The target is an EfeO-type cupredoxin-like domain-containing protein from Pseudomonadota.

Target sequence: MQFRITRLPIALVLASCAAMAQSATDNSFELTVQNHKFTPAPLTVPADTKIKITLHNQDQTTAEFTSDDIKGGKLVAGGKTASFFIGPLKAGTYEFYDEYHEDASKTQLIAK

Starting minibinder sequence: SILEYAEENNMREFPEEELEGLLAQAQAELAAGPETEEERAMLEEMIESIELIRERDAEKRARA

The two are predicted to dock like this:
């Protein structure tokens, strides 16, 4: 009987749902893609430090963080979440987009 | 470690042979039993990322 204990992942979810408080001091930022658009838009991050981006793909198809100006990025399967690092970035405005939907998804990252 | 290597390098630019090697190594480390659940989750995420890149690259090759 394999499923009865594993059907209570809620405790795990609740514990990890406090993740916002858990990550506040890690220079960690969350980004969501849905309907081929990134949120928040723009994404504001501190300059001159390496940051972690956690990308939540709420679409059913693969999404990708891509930028001509920012080194780094990640492909994330539909419905999945993954993390990656970028920076340090000098203060300024940078563009990023989903490689699979460039025109629809293009937005800005503000480092300050 | 393989996780640090993956984070420091853009795997999206890797040739197929390097992706195969990294995939095999990540799968071996996962099978060997990582020390923590966090390490396990990172290996699983890395494997999924490599597979997505390989699918994208294979699709591009099939169209060429």
């Amino acid at each position: 009987m394999q499923f009865r204990i594993t059907r209570l992942p809620i405790a795990l979810v609740l514990a990890s749902c406090a993740a916002m408080a858990q990550s506040a001091t890690d220079n960690s930022f969350e980004l969501t893609v849905q309907n081929h658009k990134f949120t928040p838009a723009p994404l504001t991050v501190p300059a001159d430090t390496k940051i972690k981006i956690t990308l939540h793909n709420q679409d059913q198809t693969t999404a990708e963080f891509t930028s001509d100006d920012i080194k780094g990025g990640k492909l994330v399967a539909g419905g999945k979440t993954a993390s990656f690092f970028i920076g340090p970035l000098k203060a300024g405005t940078y563009e990023f987009y989903d490689e699979y939907h460039e025109d629809a998804s293009k937005t800005q990252l503000i480092a300050k | 470690s393989i996780l640090e290597y993956a984070e420091e390098n853009n795997m999206r630019e890797f040739p197929e042979e390097e992706l195969e090697g990294l995939l095999a190594q990540a799968q071996a480390e996962l099978a060997a039993g990582p020390e923590t659940e966090e390490e396990r989750a990172m290996l699983e995420e890395m494997i999924e990322s490599i597979e997505l890149i390989r699918e994208r690259d294979a699709e591009k090759r099939a169209r060429a």

Every structure and every effect on binding described here is a computer prediction, and none has been measured.

## Mutant 1: position 12

Does p.Arg12Ala reduce the binder's affinity for the target? Yes, it is predicted to, so the starting design remains the current lead. The binder's Arg12 sits in a loop, where it forms a salt bridge with the target's Glu64, hydrogen-bonds to the backbone of Phe65 and Gly72, and lies against Gly73 and Leu75. With alanine, no reliable binding arrangement emerges, probably because a methyl group cannot reach across this patch.

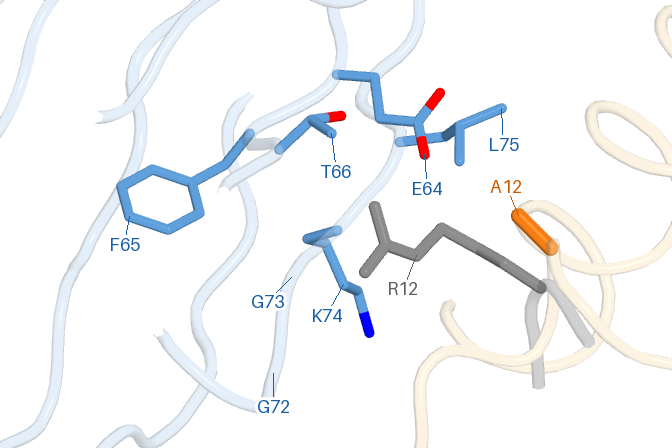
The p.Arg12Ala site near the target's Glu64, Gly72 and Leu75, with the old side chain gray, the new one orange and target residues blue. Each close-up shows one of several predicted models, with close polar atoms joined by dashes; the description keeps to bonds found in a majority of the models.

## Mutant 2: position 59

Can p.Glu59Trp be regarded as beneficial for engaging the target? Yes, the predicted benefit is large, and this mutant becomes the current lead. Glu59, on the binder's helix 3, has no lasting contact, whereas tryptophan rests against the target's Glu99 and Tyr100. Its broad ring plausibly covers both, and it removes a negative charge near Glu99. Elsewhere, the binder's Ile53 meets the target's Leu75, while Arg12 lets go of Leu75 and the Phe65 backbone.

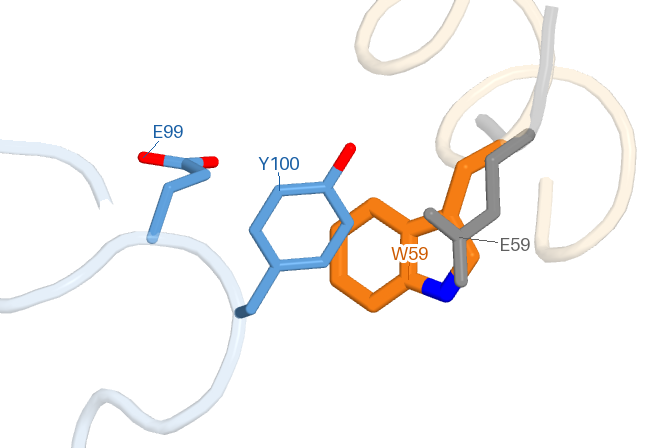
The p.Glu59Trp site beside the target's Glu99 and Tyr100, with the old binder overlaid on the new pose.

## Mutant 3: position 53

True or false: with p.Ile53Leu, the binder no longer binds as well as the current lead. True, it is predicted to bind less well, and Ile53 stays. Both isomers touch the target's Leu75 from helix 3, so the contacts do not explain the difference.

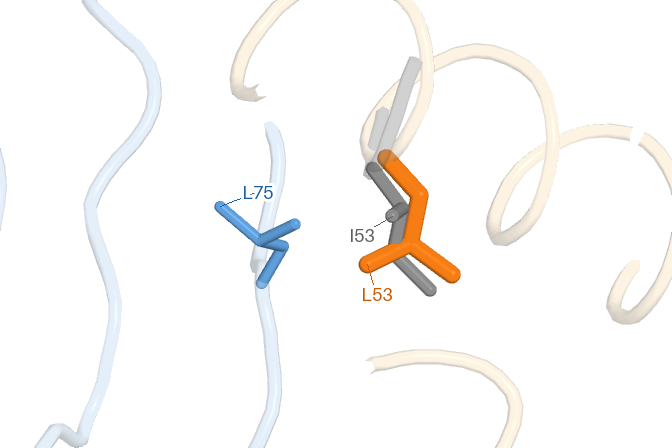
The p.Ile53Leu site next to the target's Leu75.

## Mutant 4: positions 48, 59 and 60

Should p.Glu48Arg/p.Trp59Arg/p.Lys60Phe be avoided? Yes, predicted binding drops sharply, and the edits are discarded. In the current lead's helix 3, Glu48 pairs with the target's Lys80, Trp59 covers Glu99 and Tyr100, and Lys60 pairs with Glu99. The mutant has no convincing placement on the target. Putting a positive charge by Lys80, removing one by Glu99 and losing the tryptophan ring could each contribute.

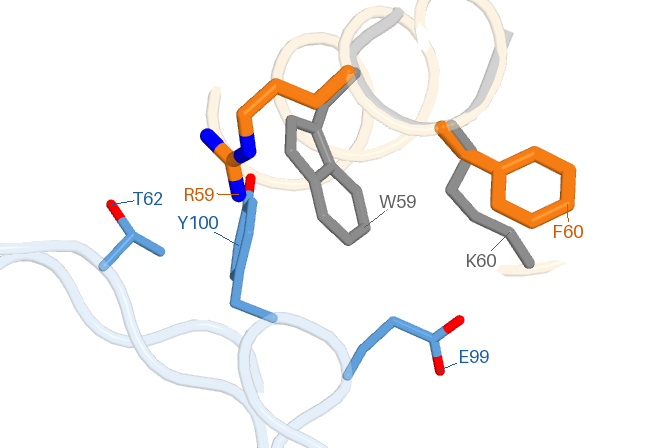
The p.Trp59Arg and p.Lys60Phe sites near the target's Glu99 and Tyr100, with the mutant overlaid on the earlier pose.

## Mutant 5: position 45

Would p.Glu45Tyr tighten or loosen the grip on the target? Neither, by the prediction, so the current lead stands. The salt bridge from Glu45 on helix 3 to the target's Lys74 becomes a hydrogen bond from tyrosine, and the binder shifts. Lys74 seems to accept a neutral polar partner as well as an acid.

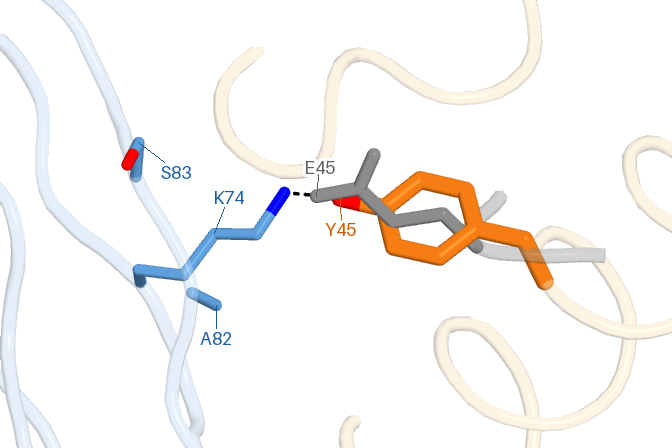
The p.Glu45Tyr site with the target's Lys74, Ala82 and Ser83.

## Mutant 6: positions 12, 59 and 62

Does p.Arg12Phe/p.Trp59Ala/p.Ala62Arg reduce affinity for the target? Yes, the computed loss is large, and nothing is kept. The edits remove Arg12's means of bonding to the target's Glu64 and Gly72, along with the ring that covers Glu99 and Tyr100. Ala62, late in helix 3, has no regular contact to lose. The mutant finds no dependable pose, perhaps because separate parts of the interface are disturbed at once.

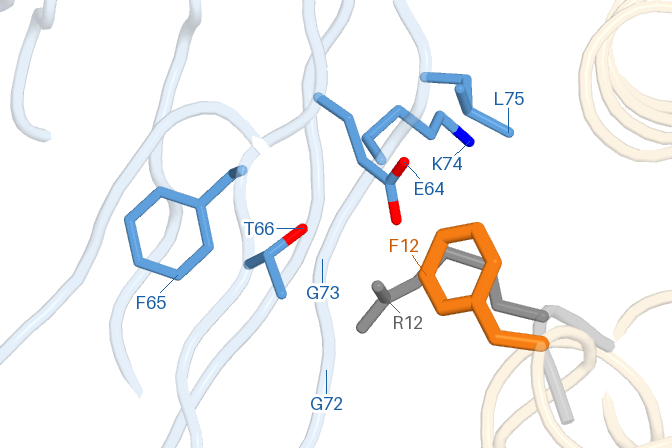
The p.Arg12Phe site near the target's Glu64, Gly72 and Gly73.

## Mutant 7: positions 48, 52 and 55

Can p.Glu48Arg/p.Leu52Phe/p.Glu55Leu be regarded as beneficial? No, it is predicted to be highly detrimental, and the current lead is unchanged. Along helix 3, Glu48 pairs with the target's Lys80, Leu52 nestles against Leu75, Val76 and Ala77, and Glu55 only grazes Tyr100. How the mutant would dock is unresolved. Arginine may repel Lys80 and phenylalanine may crowd leucine's site, but neither is tested alone.

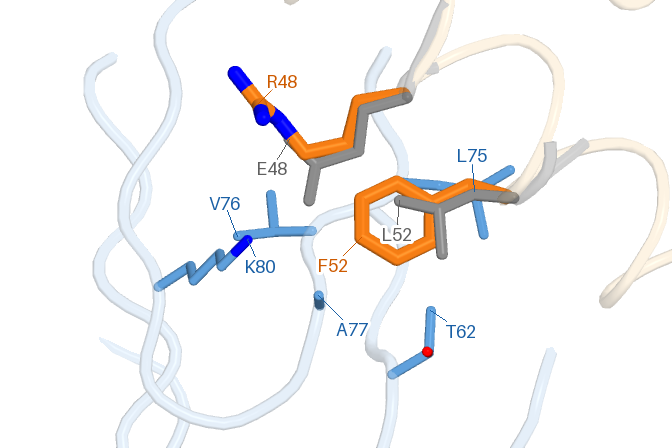
The p.Glu48Arg and p.Leu52Phe sites by the target's Leu75, Val76, Ala77 and Lys80, with the mutant overlaid on the earlier pose.

## Mutant 8: positions 56, 59 and 60

True or false: with p.Arg56Trp/p.Trp59Leu/p.Lys60His, the binder no longer matches the current lead. True, its modelled binding is far poorer, and it is set aside. Arg56 on helix 3 forms a salt bridge with the target's Glu64 and leans on Leu75, Glu99 and Tyr100, while Trp59 and Lys60 also engage Glu99. No trustworthy pose remains. The edits strip positive charge from a face that meets acidic residues, and shrink the side chain at 59.

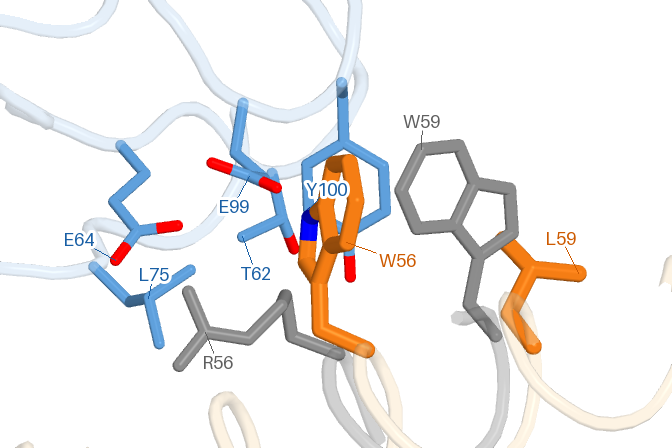
The p.Arg56Trp and p.Trp59Leu sites near the target's Glu64, Leu75, Glu99 and Tyr100, with the mutant overlaid on the earlier pose.

## Mutant 9: positions 45, 52 and 56

Should p.Glu45Asp/p.Leu52Met/p.Arg56Tyr be avoided? Yes, binding is expected to fall steeply, so the current lead stays. The original residues meet the target's Lys74, its Leu75 to Ala77 stretch and its Glu64, respectively, but the mutant cannot be placed with confidence. Aspartate keeps the charge and methionine stays hydrophobic. Tyrosine cannot replace arginine's salt bridge, which makes it a suspect, though an unproven one.

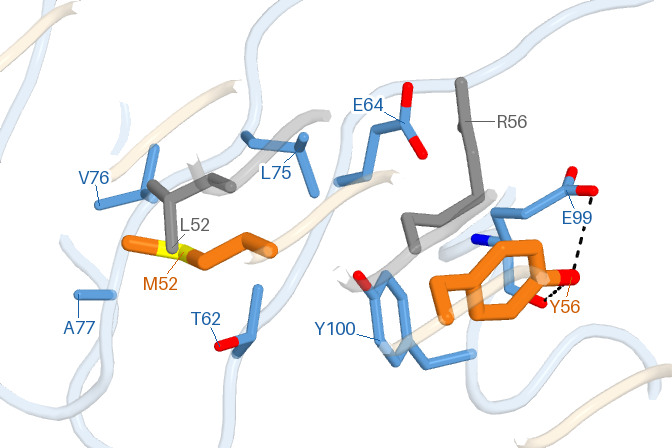
The p.Leu52Met and p.Arg56Tyr sites near the target's Glu64, Leu75, Val76 and Tyr100.

## Mutant 10: position 48

Would p.Glu48Phe tighten or loosen the grip? Neither, most likely: predicted binding is about the same, and Glu48 is retained. Phenylalanine gives up the salt bridge to the target's Lys80 and settles against Ala77. The binder moves, and its Leu52 loses touch with the target's Val76. The new nonpolar contact may roughly offset these losses.

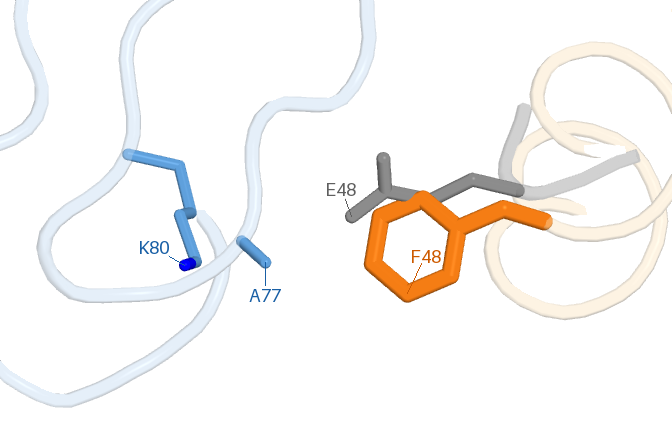
The p.Glu48Phe site with the target's Ala77 and Lys80.

## Mutant 11: positions 14, 16 and 45

Does p.Phe14Ala/p.Glu16Asp/p.Glu45Asp reduce affinity for the target? No, it raises the predicted affinity, and all three edits enter the current lead. The binder's positions 14, in the loop, and 16, in helix 2, make no consistent target contact before or after. Asp45 keeps the salt bridge to the target's Lys74 on a shorter side chain. These contacts leave the gain unexplained, and no single edit can take the credit.

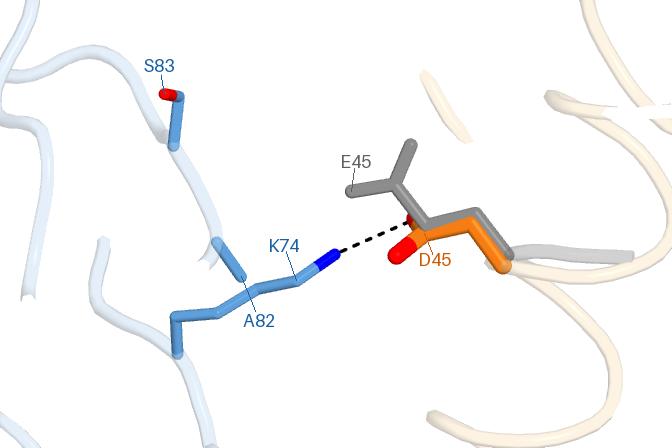
The p.Glu45Asp site with the target's Lys74, Ala82 and Ser83.

## Mutant 12: position 59

Can p.Trp59Met be regarded as beneficial? No, it is computed to be detrimental, and Trp59 stays. Methionine merely brushes the target's Tyr100, where tryptophan covers both Tyr100 and Glu99. The binder's Arg56 and Lys60 also stop packing against Glu99, and Arg56 loses a backbone hydrogen bond with Tyr100, although Arg12 regains Leu75. The large ring appears to help seat its neighbours in a way that a slim hydrophobic chain does not.

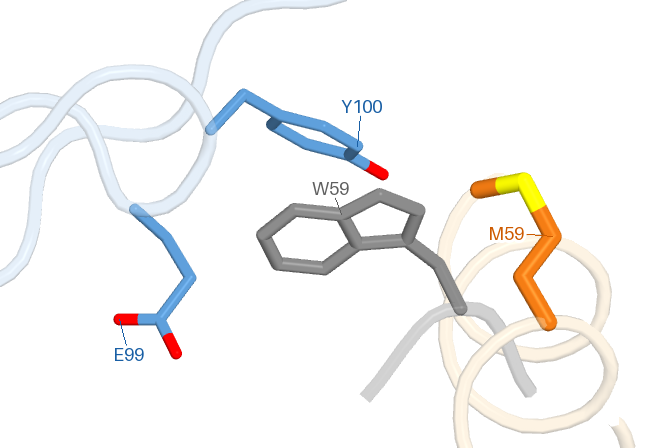
The p.Trp59Met site beside the target's Glu99 and Tyr100.

## Mutant 13: position 56

True or false: with p.Arg56Trp, the binder no longer binds as well as the current lead. True, it is predicted to bind far less well, and Arg56 is kept. Arginine pairs with the target's Glu64, lies along Leu75, Glu99 and Tyr100, and hydrogen-bonds to Tyr100 through the backbone. Tryptophan alone is enough to leave the binder without a credible pose. This spot between acidic residues probably needs a flexible, positively charged side chain.

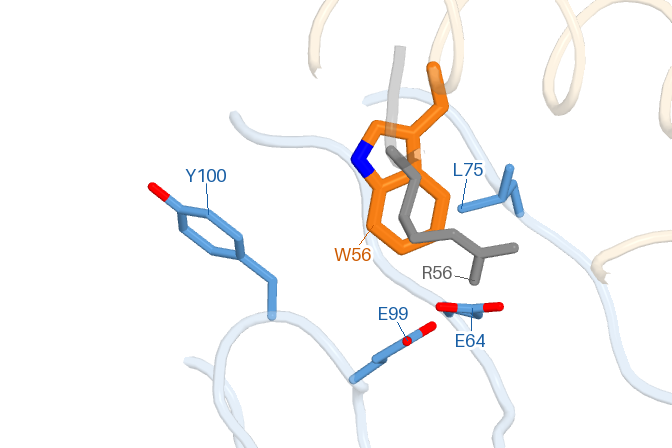
The p.Arg56Trp site among the target's Glu64, Leu75, Glu99 and Tyr100.

## Mutant 14: positions 45, 54 and 59

Should p.Asp45Glu/p.Arg54Ile/p.Trp59Glu be avoided? Yes, modelled binding drops a long way, and the edits are rejected. Position 45 still pairs with the target's Lys74, and position 54 on helix 3 has no stable contact either way. Glu59 hardly reaches Tyr100. The binder shifts, losing Arg56's hydrogen bond with Tyr100 and Lys60's packing against Glu99, while Arg12 picks up Leu75. Given mutant 2, reverting position 59 is the likeliest cause.

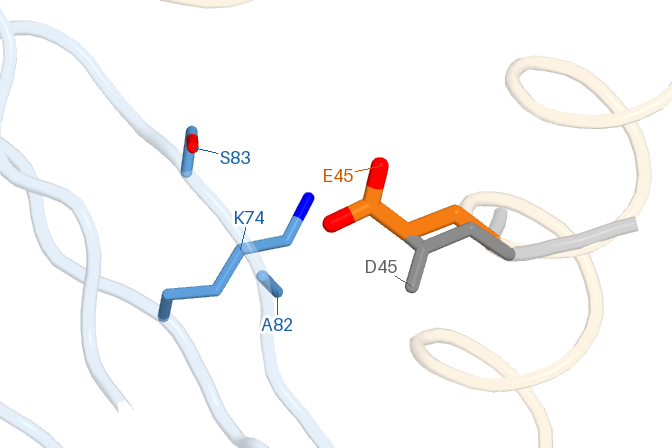
The p.Asp45Glu site near the target's Lys74, with the old binder overlaid on the new pose.

## Mutant 15: positions 5, 12 and 59

Would p.Tyr5Phe/p.Arg12Phe/p.Trp59Glu tighten or loosen the grip? Loosen it greatly, according to the prediction, so the current lead holds. Position 5 in helix 1 engages the target in neither form. Phe12 lies against the target's Glu64, Gly73 and Lys74 without arginine's polar bonds, and Glu59 only skims Tyr100. In the shifted pose, the binder's Arg56 gains a salt bridge to Glu99, while Lys60 stops packing there. With Trp59 also gone, Phe12 cannot be judged separately.

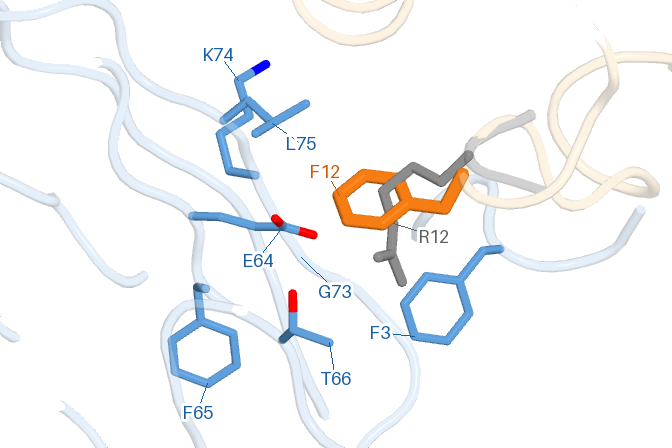
The p.Arg12Phe site by the target's Glu64, Gly73 and Lys74, with the old binder overlaid on the new pose.

## Mutant 16: positions 12, 29 and 42

Does p.Arg12Met/p.Glu29Ala/p.Met42Arg reduce affinity for the target? No, predicted affinity rises, and this mutant becomes the current lead. Met12 trades arginine's bonds with the target's Glu64 and Gly72 for packing across Glu64, Gly73, Lys74 and Leu75. Positions 29 (helix 2) and 42 (helix 3) form no persistent target contacts in either design.

The binder's Asn9 now touches Gly72 and hydrogen-bonds to the Phe85 backbone, while Arg56 swaps its Glu99 packing and Tyr100 hydrogen bond for a salt bridge to Glu99. Alongside the alanine result, this suggests that reach matters more than charge at 12, though methionine is not tested alone.

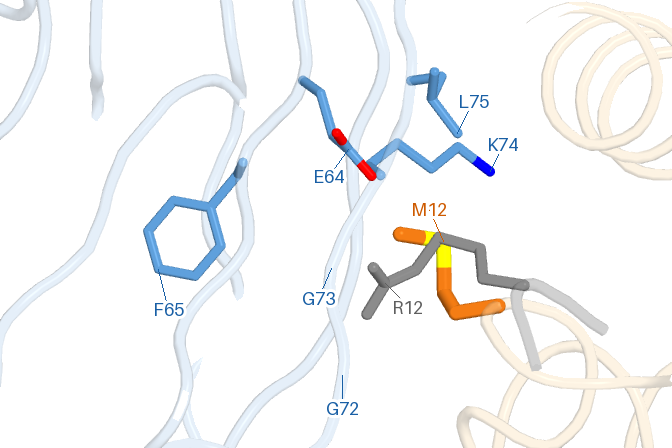
The p.Arg12Met site with the target's Glu64, Gly73, Lys74 and Leu75.

## Mutant 17: position 56

Can p.Arg56Lys be regarded as beneficial? No, it is predicted to weaken binding, and arginine stays. Lysine preserves the salt bridges to the target's Glu64 and Glu99 and still meets Leu75 and Tyr100, but the binder's Asn9 loses Gly72 and Phe85. The local contacts offer no clear reason. Arginine's broader charged tip may hold the whole binder in a better position.

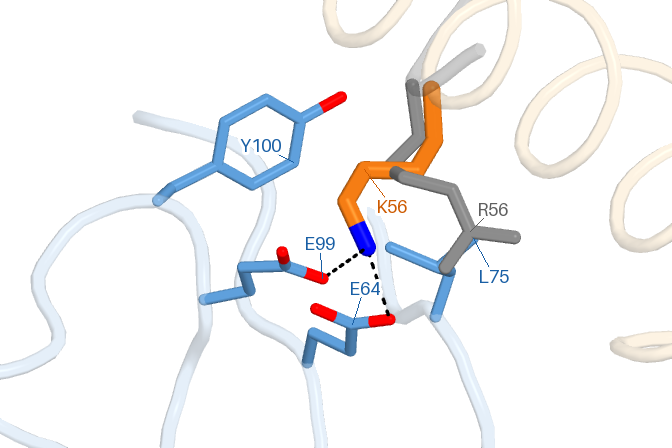
The p.Arg56Lys site among the target's Glu64, Leu75, Glu99 and Tyr100.

## Mutant 18: positions 12, 42 and 59

True or false: with p.Met12Gln/p.Arg42Lys/p.Trp59Ile, the binder no longer binds as well as the current lead. True, its computed binding is much weaker, and it is not adopted. Gln12 keeps most of methionine's packing and adds hydrogen bonds to the target's Glu64 and the backbone of Gly73 and Lys74. Position 42 remains uninvolved. Ile59 has no lasting hold on Glu99 or Tyr100, the binder's Asn9 releases Gly72 and Phe85, and Ile53 leaves Leu75. Losing tryptophan may outweigh the new hydrogen bonds, but the effects are not separated.

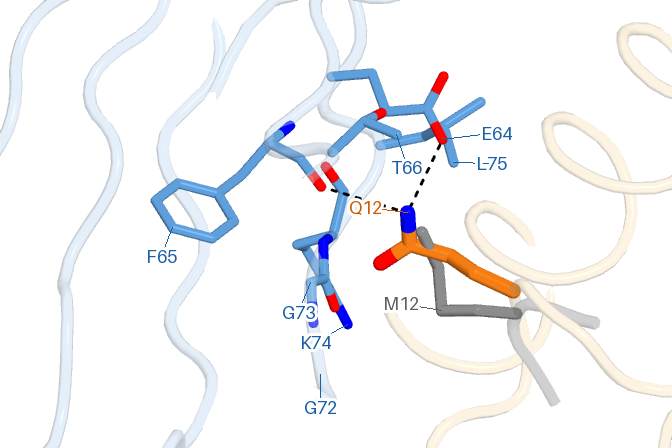
The p.Met12Gln site with the target's Glu64, Gly73, Lys74 and Leu75.

## What the target wants

The best design overall is mutant 16, which is predicted to bind far better than the start and has a confidently modelled interface. It carries p.Arg12Met/p.Phe14Ala/p.Glu16Asp/p.Glu29Ala/p.Met42Arg/p.Glu45Asp/p.Glu59Trp.

Final sequence: SILEYAEENNMMEAPDEELEGLLAQAQAALAAGPETEEERARLEDMIESIELIRERDAWKRARA

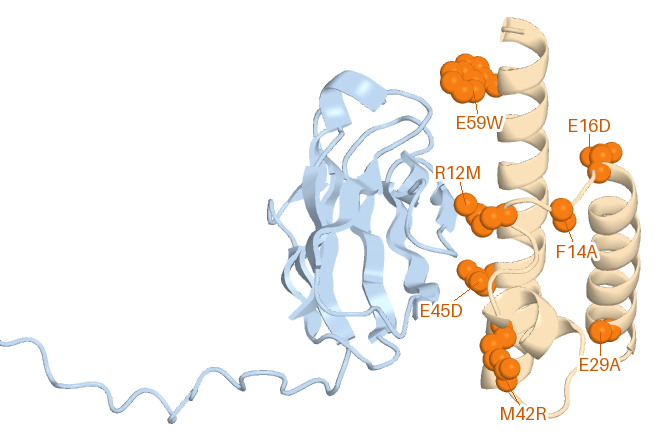
The final complex, with the target pale blue, the binder pale orange and side chains that differ from the start as orange spheres.

The predictions favor a binder whose helix 3 carries most of the interface. They call for tryptophan at 59 over the target's Glu99 and Tyr100, and arginine at 56 bridging Glu64 and Glu99, with Lys60 as another partner for Glu99. The binder's Leu52 and Ile53 supply hydrophobic cover for the target's Leu75.

Earlier in the helix, the binder's Asp45 and Ser49 meet the target's Lys74, and Glu48 meets Lys80. This end looks more forgiving, since tyrosine at 45 or phenylalanine at 48 changes predicted binding little. In the loop, the predictions favor a long side chain at 12, such as methionine, lying across the target's Glu64 and Gly73 to Leu75, with Asn9 reaching the Phe85 backbone.

As single edits, alanine at 12, leucine at 53, tryptophan or lysine at 56 and methionine at 59 all lower predicted binding and are best avoided. Arginine at 48 and tyrosine at 56 are suspect, but appear only in combinations. Most consistently, every mutant that gives up Trp59 is predicted to bind less well.